Minibinder design against a YARHG domain-containing protein

The target is a YARHG domain-containing protein from Prevotellaceae bacterium.

Target sequence: MKTLSQIVLIMAICTPATAAKQPAVTASPAQTTTQIQAWPTAWGTPWDFLSERRLTSKEVANLGEREIWIWKNALYARKGYIFKNPVLLKFFLKYDWYVPRHKSIPKSAFSSIEAFNVSLLHQFEQ

Starting binder: LPEDFDSYSDEDWERYIEEEYAEYLAYELGGGLPSLKPFDYNDPNRPTMADFTPEQRAEIIEFFRNLFRRARQ

Computed backbone of the complex, before any changes:
């Protein structure tokens, strides 16, 4: 469900990896305007929209548990996270765009849109 | 990474995988069926490489060698 309006999305990015360090990556197809690109993002994926717009609470509330889990972890996969969870690792390894590179993803690797979406999806995972 | 994976022996890989990827080993032993419960890395009965045949151990080690070789590129 919804955990409440008061709750908050201000939560730090909840990642399957331990807390991570920064650098930042610009999201979207127009990402070339940012000067720091230590965390390239994979594009051409079924989940590109997660970097292009903020989700609404209503649309996330309508997702099933598995969809919420996959969408959140697709943001990590698109940053090159090396999943420890074997289901996620084998799931994303089936995609040609998934290139595992990093044992941890700092929250600064996410744009403001991406960080918002990760936080919202995490909130609905309970 | 503080460790040099290129110099790891098979025994070094087995130790690393048992410590860091025991959940992956449990998944492989269960025939690829996902568990509904979070994995407990403190379980003294968690799987080790000894639970696999020598052929399976070689395949698991090669999987992780390739995964981390790509990660360093």
């Amino acid at each position: 469900m919804k955990t409440l309006s008061q709750i908050v999305l201000i939560m730090a990015i909840c990642t399957p990896a331990t807390a991570a360090k920064q650098p930042a990556v610009t999201a979207s197809p127009a990402q070339t305007t940012t000067q720091i690109q230590a965390w390239p993002t994979a594009w051409g994926t079924p989940w590109d929209f997660l970097s292009e717009r903020r989700l609404t609470s209503k649309e996330v509330a309508n997702l099933g548990e598995r969809e919420i889990w996959i969408w959140k972890n697709a943001l990590y996969a698109r940053k090159g996270y090396i999943f420890k969870n074997p289901v996620l690792l084998k799931f994303f390894l089936k995609y040609d765009w998934y290139v595992p590179r990093h044992k941890s993803i700092p929250k600064s690797a996410f744009s403001s849109i991406e960080a918002f979406n990760v936080s919202l999806l995490h909130q609905f995972e309970q | 990474l503080p460790e040099d994976f290129d110099s790891y022996s098979d025994e070094d890989w087995e130790r690393y995988i048992e410590e860091e990827y025991a959940e992956y080993l449990a998944y492989e032993l269960g025939g690829g069926l996902p568990s509904l419960k979070p994995f407990d890395y403190n379980d003294p009965n968690r799987p080790t490489m000894a639970d696999f045949t020598p052929e399976q151990r070689a395949e698991i080690i090669e999987f992780f060698r390739n995964l981390f070789r790509r990660a360093r590129q």

Every structure and effect reported here comes from computational prediction, not from measurement.

Step 1. E23D shortens a glutamate in binder helix 1 that rests against target P86. With E23D, the binder is predicted to hold the target more loosely than the starting design does, so the change is dropped. D23 still touches P86, but the binder shifts. Since the charge is unchanged, glutamate's extra reach or its greater preference for helices may matter here.

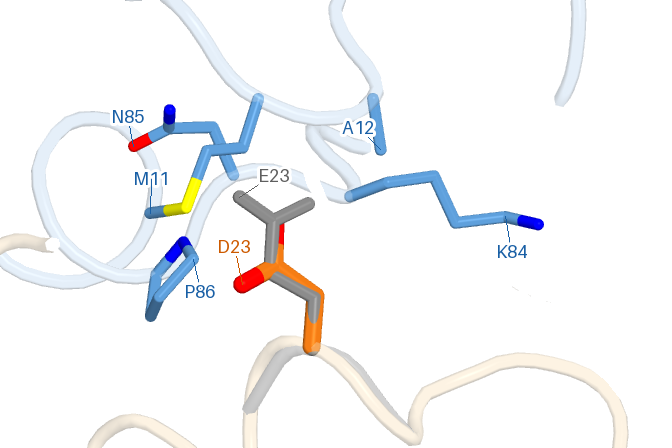
E23D near target K84, N85 and P86, with the old binder laid onto the new pose, the old side chain gray, the new one orange and target residues blue. Only one of the repeated predictions is pictured each time, with dashes for its possible hydrogen bonds; a bond that most other predictions lack is treated as absent in the text.

Step 2. E20Q/Y27I/E28N alters binder helix 1, where E20 and E28 form salt bridges with target K84 and K90, respectively, and Y27 lies against target P86, V87 and K90. Bearing these substitutions, the binder is expected to bind far less strongly. It can no longer be placed reliably on the target. Losing two charge pairs and an aromatic ring is a plausible cause, but their shares cannot be separated.

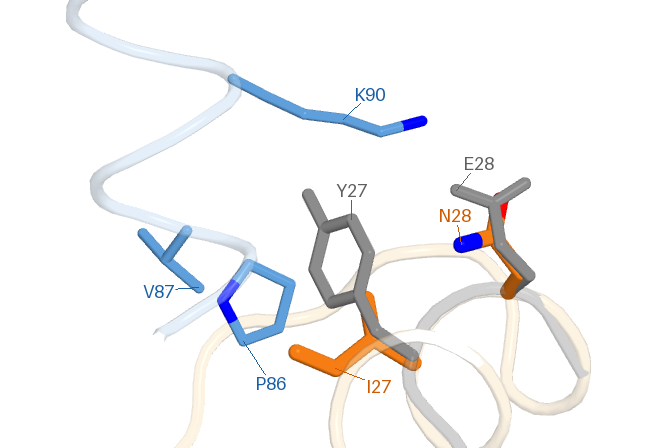
Y27I and E28N, laid onto the earlier pose beside target P86, V87 and K90.

Step 3. S9T/D51N/A71R changes two binder loop residues with no lasting target contact, plus A71 in helix 2, which grazes target P100 and R101. The computed verdict is an impaired binder. R71 leans on R101 and the pose moves. A long, positive side chain may sit poorly beside another arginine, though the loop changes could also contribute.

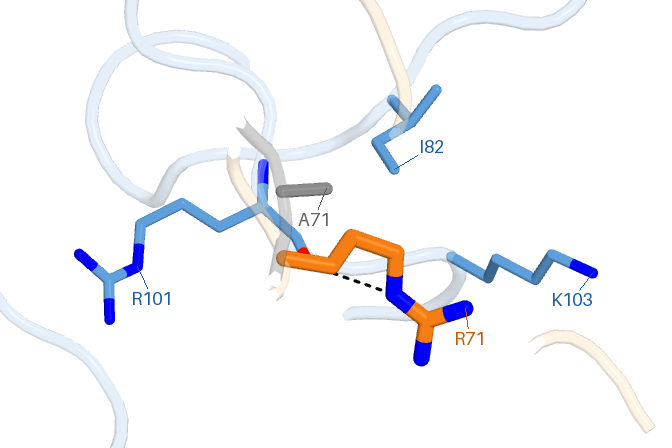
A71R with target I82, R101 and K103, the old binder laid onto the new pose.

Step 4. A71W puts tryptophan in place of the same binder alanine, at the edge of target P100 and R101. The variant is predicted to be a far worse binder than the best design so far. Yet W71 touches target I82, P100 and R101 and hydrogen bonds to the P100 backbone. These added contacts do not explain the loss; perhaps the bulky ring keeps helix 2 from settling against this target loop.

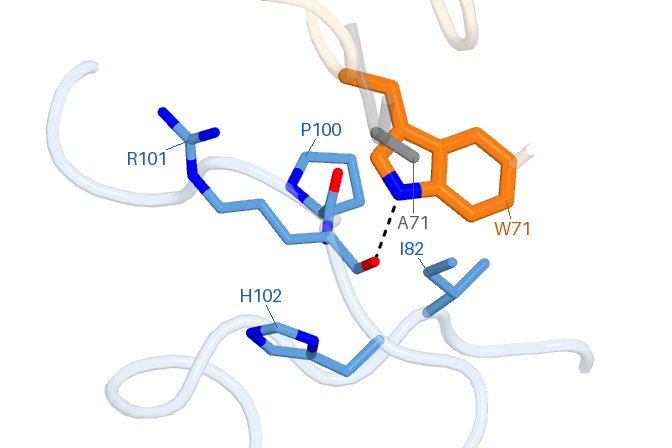
A71W among target I82, P100, R101 and H102.

Step 5. Y27A removes the ring in binder helix 1 that covers target P86, V87 and K90. The modelled effect on binding is a decrease. A27 reaches only P86. Tyrosine probably helps by spanning the nonpolar surface formed by proline, valine and the lysine's carbon chain, which a methyl group cannot do.

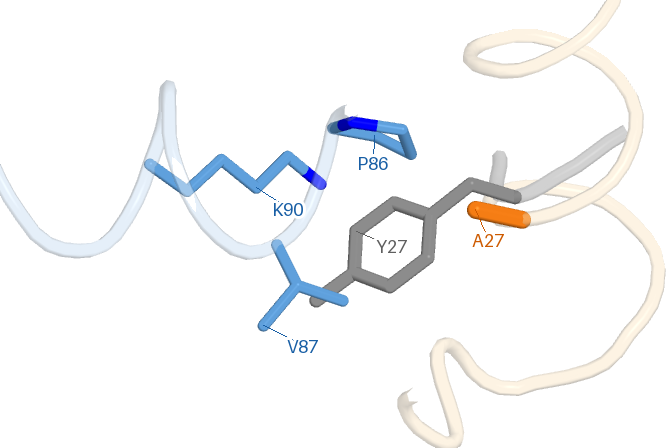
Y27A facing target P86, V87 and K90.

Step 6. Y16E replaces a tyrosine in binder helix 1 that hydrogen bonds to target K103. This variant is dropped, as it is predicted to bind worse. E16 forms a salt bridge with K103, while binder Y24 loses its contact with target P86. A charge pair that competes with water may be too small a gain to offset the lost packing.

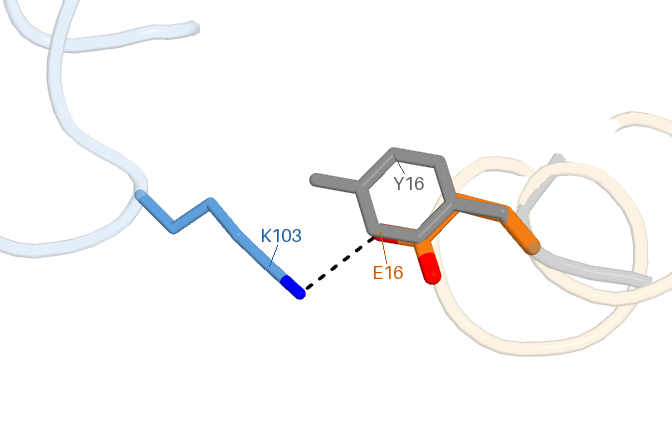
Y16E and target K103, with the old binder laid onto the new pose.

Step 7. E23T places threonine where the binder's glutamate meets target P86. With E23T, the computed hold on the target is much looser. No dependable binding arrangement emerges. Threonine is shorter, uncharged and branched close to the backbone, which helices tolerate poorly, and any of these differences could be responsible.

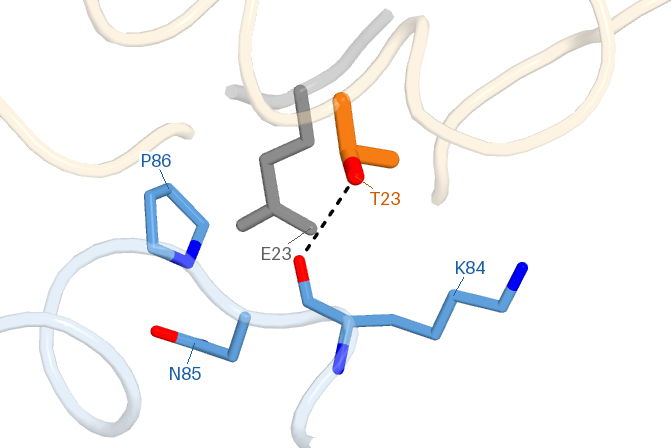
E23T beside target K84, N85 and P86.

Step 8. E20W/F63M/A71Y involves both binder helices: E20 pairs with target K84, F63 sits on target L89 and L93, and A71 brushes target P100 and R101. Carrying all three, the binder is predicted to bind far less strongly. Its placement is too uncertain to assign contacts. Bulk at position 71 is a suspect, given step 4, but so are the lost salt bridge and the lost phenyl ring.

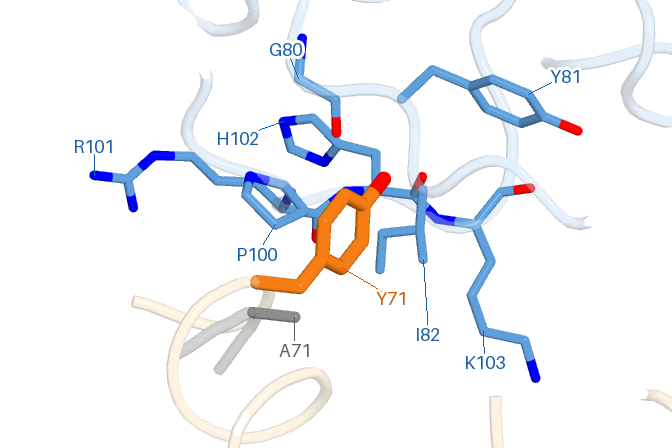
A71Y, laid onto the earlier pose near target I82, P100, R101 and H102.

Step 9. Y24F removes the hydroxyl from a tyrosine in binder helix 1 that lies against target P86 and K90. The predicted verdict is a roughly equivalent binder, and Y24 stays. F24 keeps both contacts and also reaches target L89. The ring appears to do the work here, with little help from the hydroxyl.

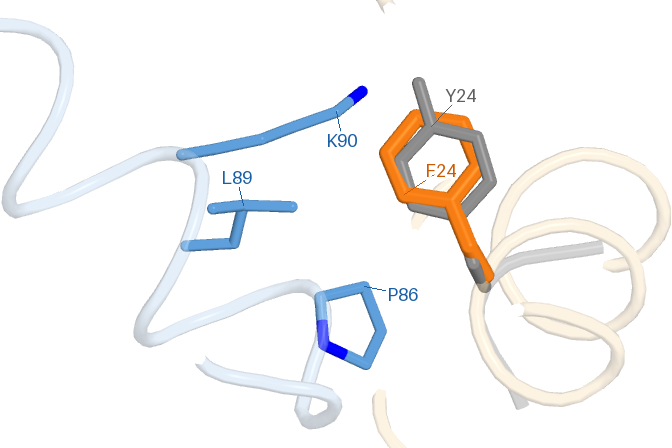
Y24F with target P86, L89 and K90.

Step 10. E23W gives the binder a large aromatic side chain in place of the glutamate next to target P86. The variant is modelled as a much poorer binder than the best design so far. It finds no reliable pose. With shorter, branched and bulky replacements all faring worse, the position seems to suit glutamate's combination of length, flexibility and charge.

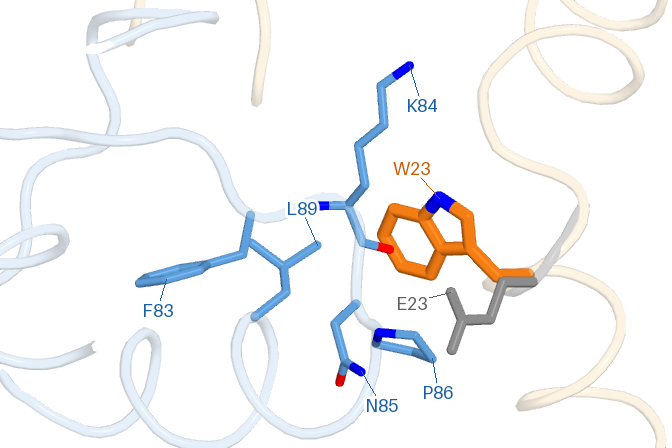
E23W, laid onto the earlier pose near target K84, N85, P86 and L89.

Step 11. E20F swaps the binder glutamate that pairs with target K84 for phenylalanine. The expected effect on binding is a large decrease. F20 makes only glancing contact with K84. Because this change comes alone, it suggests that the salt bridge matters and that a nonpolar ring cannot stand in for it.

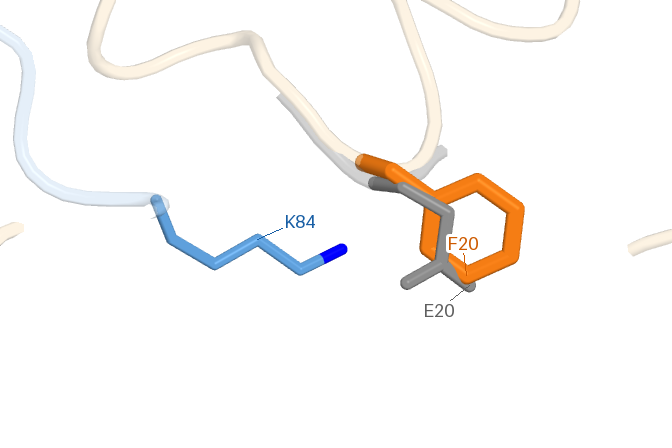
E20F next to target K84.

Step 12. E20R reverses the charge on the binder's side of that same salt bridge with target K84. The variant is set aside, with far worse predicted binding, and the starting design remains the best design so far. No trustworthy pose is found. Repulsion between arginine and lysine, where there had been attraction, is a likely reason.

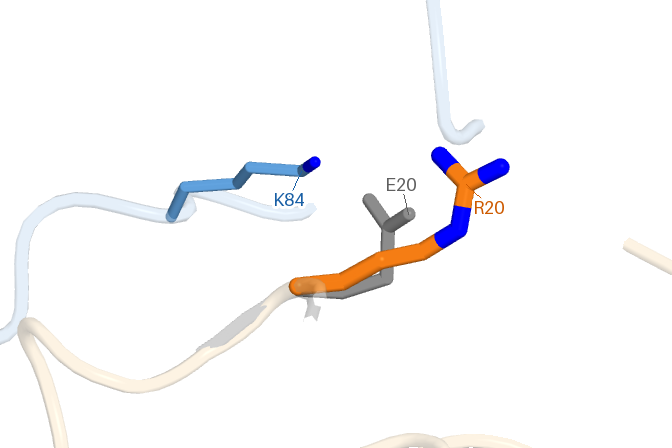
E20R, laid onto the earlier pose beside target K84.

Step 13. A71G removes the methyl group in binder helix 2 that skims target P100 and R101. With A71G, the binder is predicted to hold the target more tightly, and the change is carried forward. The pose shifts, and the G71 backbone hydrogen bonds to R101. Binder E3 gains a salt bridge with target K103, and binder R70 settles against target L93. Having no side chain probably lets the backbone approach the target loop, which fits the losses in variants with arginine, tryptophan or tyrosine here.

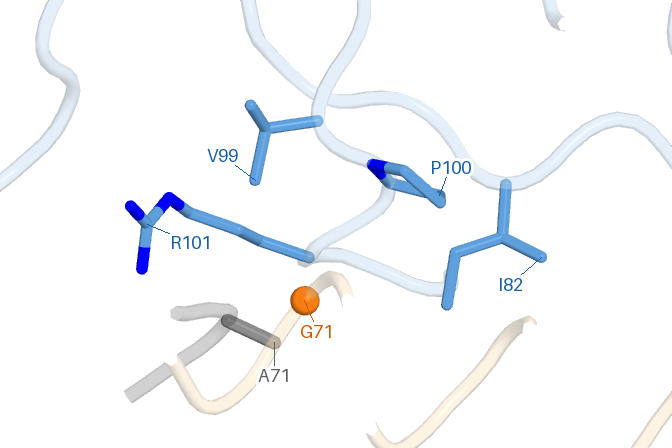
A71G with target I82, V99, P100 and R101.

Step 14. E20Q/P38I/L67I is made on the A71G design. Here binder E20 holds target K84 through a salt bridge and a backbone hydrogen bond, loop residue P38 grazes target Q6, and L67 in helix 2 contacts target L89, L93 and P100. Bearing these changes, the binder is expected to bind much less strongly, and none is kept. Q20 hydrogen bonds to K84 without the charge pair, I38 has no stable contact, and I67 retains leucine's partners. As the pose shifts, binder Y16 loses its bond to target K103, and binder R70 leaves target L93 and P100 for V99. The missing charge fits the other results at position 20, though either isoleucine may share the blame.

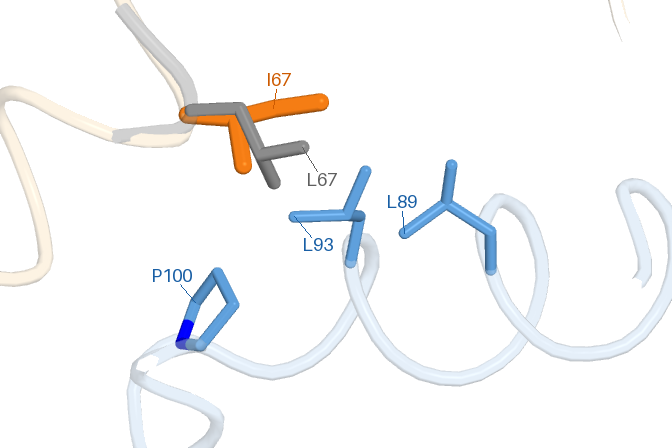
L67I with target L89, L93 and P100, the old binder laid onto the new pose.

Step 15. Q73R changes the binder's C-terminal residue, which only brushes target R101. The computed verdict is an improved binder, so Q73R joins A71G. The binder repositions, and R73 hydrogen bonds to the backbone of target D96 while its own backbone bonds to R101. Arginine's long side chain, tipped with hydrogen bond donors, probably helps tie the end of the chain to the target loop.

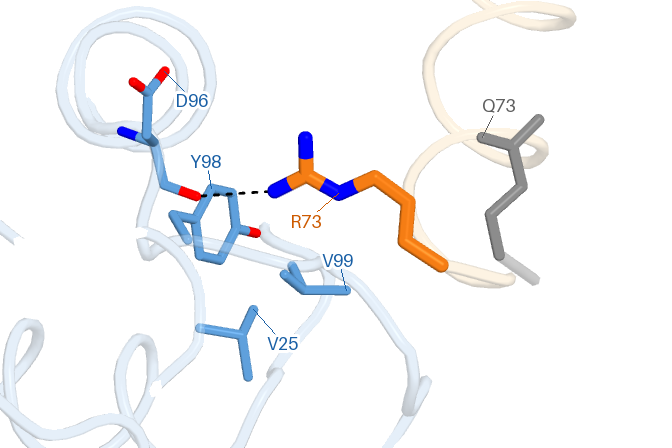
Q73R near target D96, Y98 and V99, with the old binder laid onto the new pose.

Step 16. L1I/Y8W/G30S changes two binder loop residues and G30 in helix 1, none of which steadily touches the target in the best design so far. The variant is predicted to be a better binder than that design, and all three changes are kept. I1 rests on target I82, W8 and S30 make no lasting contact, and binder E20 gains a second salt bridge, with target K103. The new nonpolar contact and charge pair may explain the gain, but no single change can be credited.

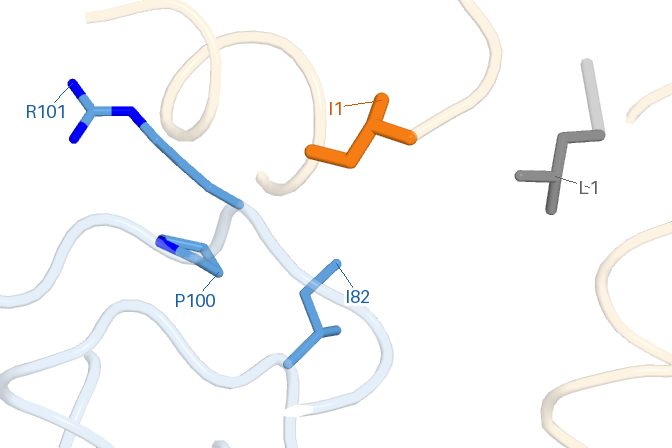
L1I near target I82, P100 and R101, with the old binder laid onto the new pose.

Step 17. A22P introduces proline into binder helix 1, at a position without stable target contact. The predicted effect on binding is essentially none, and A22 stays. P22 does not engage the target either. Proline usually strains a helix, but any such cost does not show in this outcome.

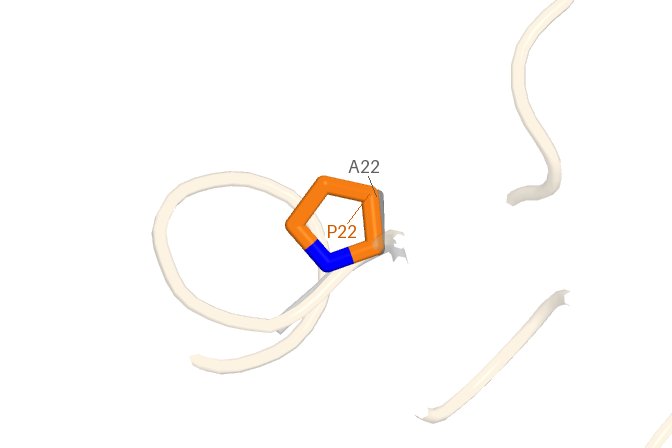
A22P, with the old binder laid onto the new pose and no target residue close enough to draw.

Step 18. D4N neutralizes an aspartate in the binder's N-terminal loop that has no regular partner on the target. The variant brings no clear gain or loss in computed binding and is not adopted. N4 likewise makes no steady contact. The backbone hydrogen bond from binder G71 to target R101 disappears, suggesting that glycine's benefit does not rest on that bond alone.

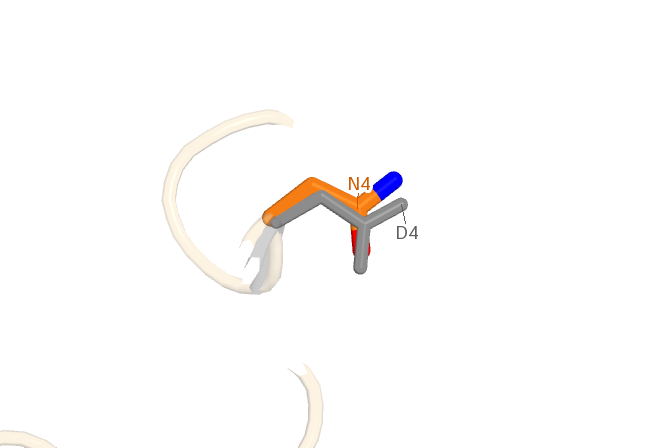
D4N, with the old binder laid onto the new pose and no target residue near enough to show.

The best design overall comes from step 16 and carries L1I/Y8W/G30S/A71G/Q73R. It is predicted to bind far better than the starting design, and its interface is modelled with confidence.

Final binder: IPEDFDSWSDEDWERYIEEEYAEYLAYELSGGLPSLKPFDYNDPNRPTMADFTPEQRAEIIEFFRNLFRRGRR

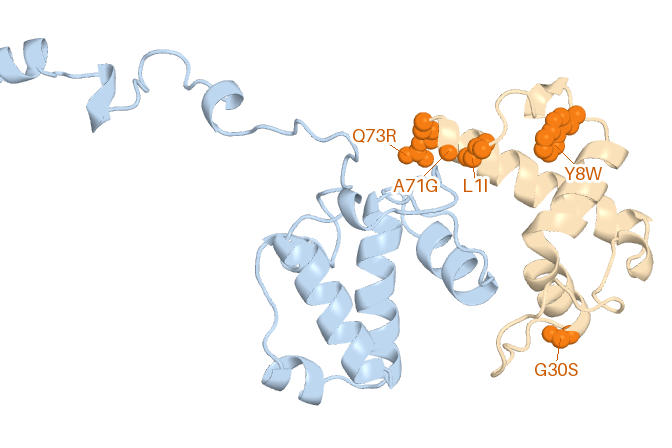
The whole final complex, with the target pale blue, the binder pale orange and side chains that differ from the start as orange spheres.

On binder helix 1, the predictions favor acidic side chains opposite the target's lysines and aromatic rings over its nonpolar surface. E20 pairs with target K84 and K103, and every variant lacking it fares far worse. E28 pairs with target K90, though it is never changed alone. Beside target P86, glutamate at 23 is preferred to aspartate, threonine or tryptophan. Tyrosine or phenylalanine serves at 24, and tyrosine at 27 covers target P86, V87 and K90 where alanine falls short. Tyrosine is also preferred to glutamate at 16, so a new salt bridge is not always a gain.

On helix 2, the favored design keeps hydrophobic F63 and L67 against target L89 and L93, although neither is tested separately. Beyond them, the predictions favor a close, hydrogen-bonded fit to the target loop: R70 bonds to the backbone of target L93, Y95 and Y98, glycine at 71 lies by target R101, and arginine at 73 reaches the backbone of target D96. At the binder's other end, I1 meets target I82, as one of three changes that help together. The predictions argue against losing the negative charge at 20, replacing E23, removing the ring at 27, and adding bulk at 71, even when that bulk makes more contacts.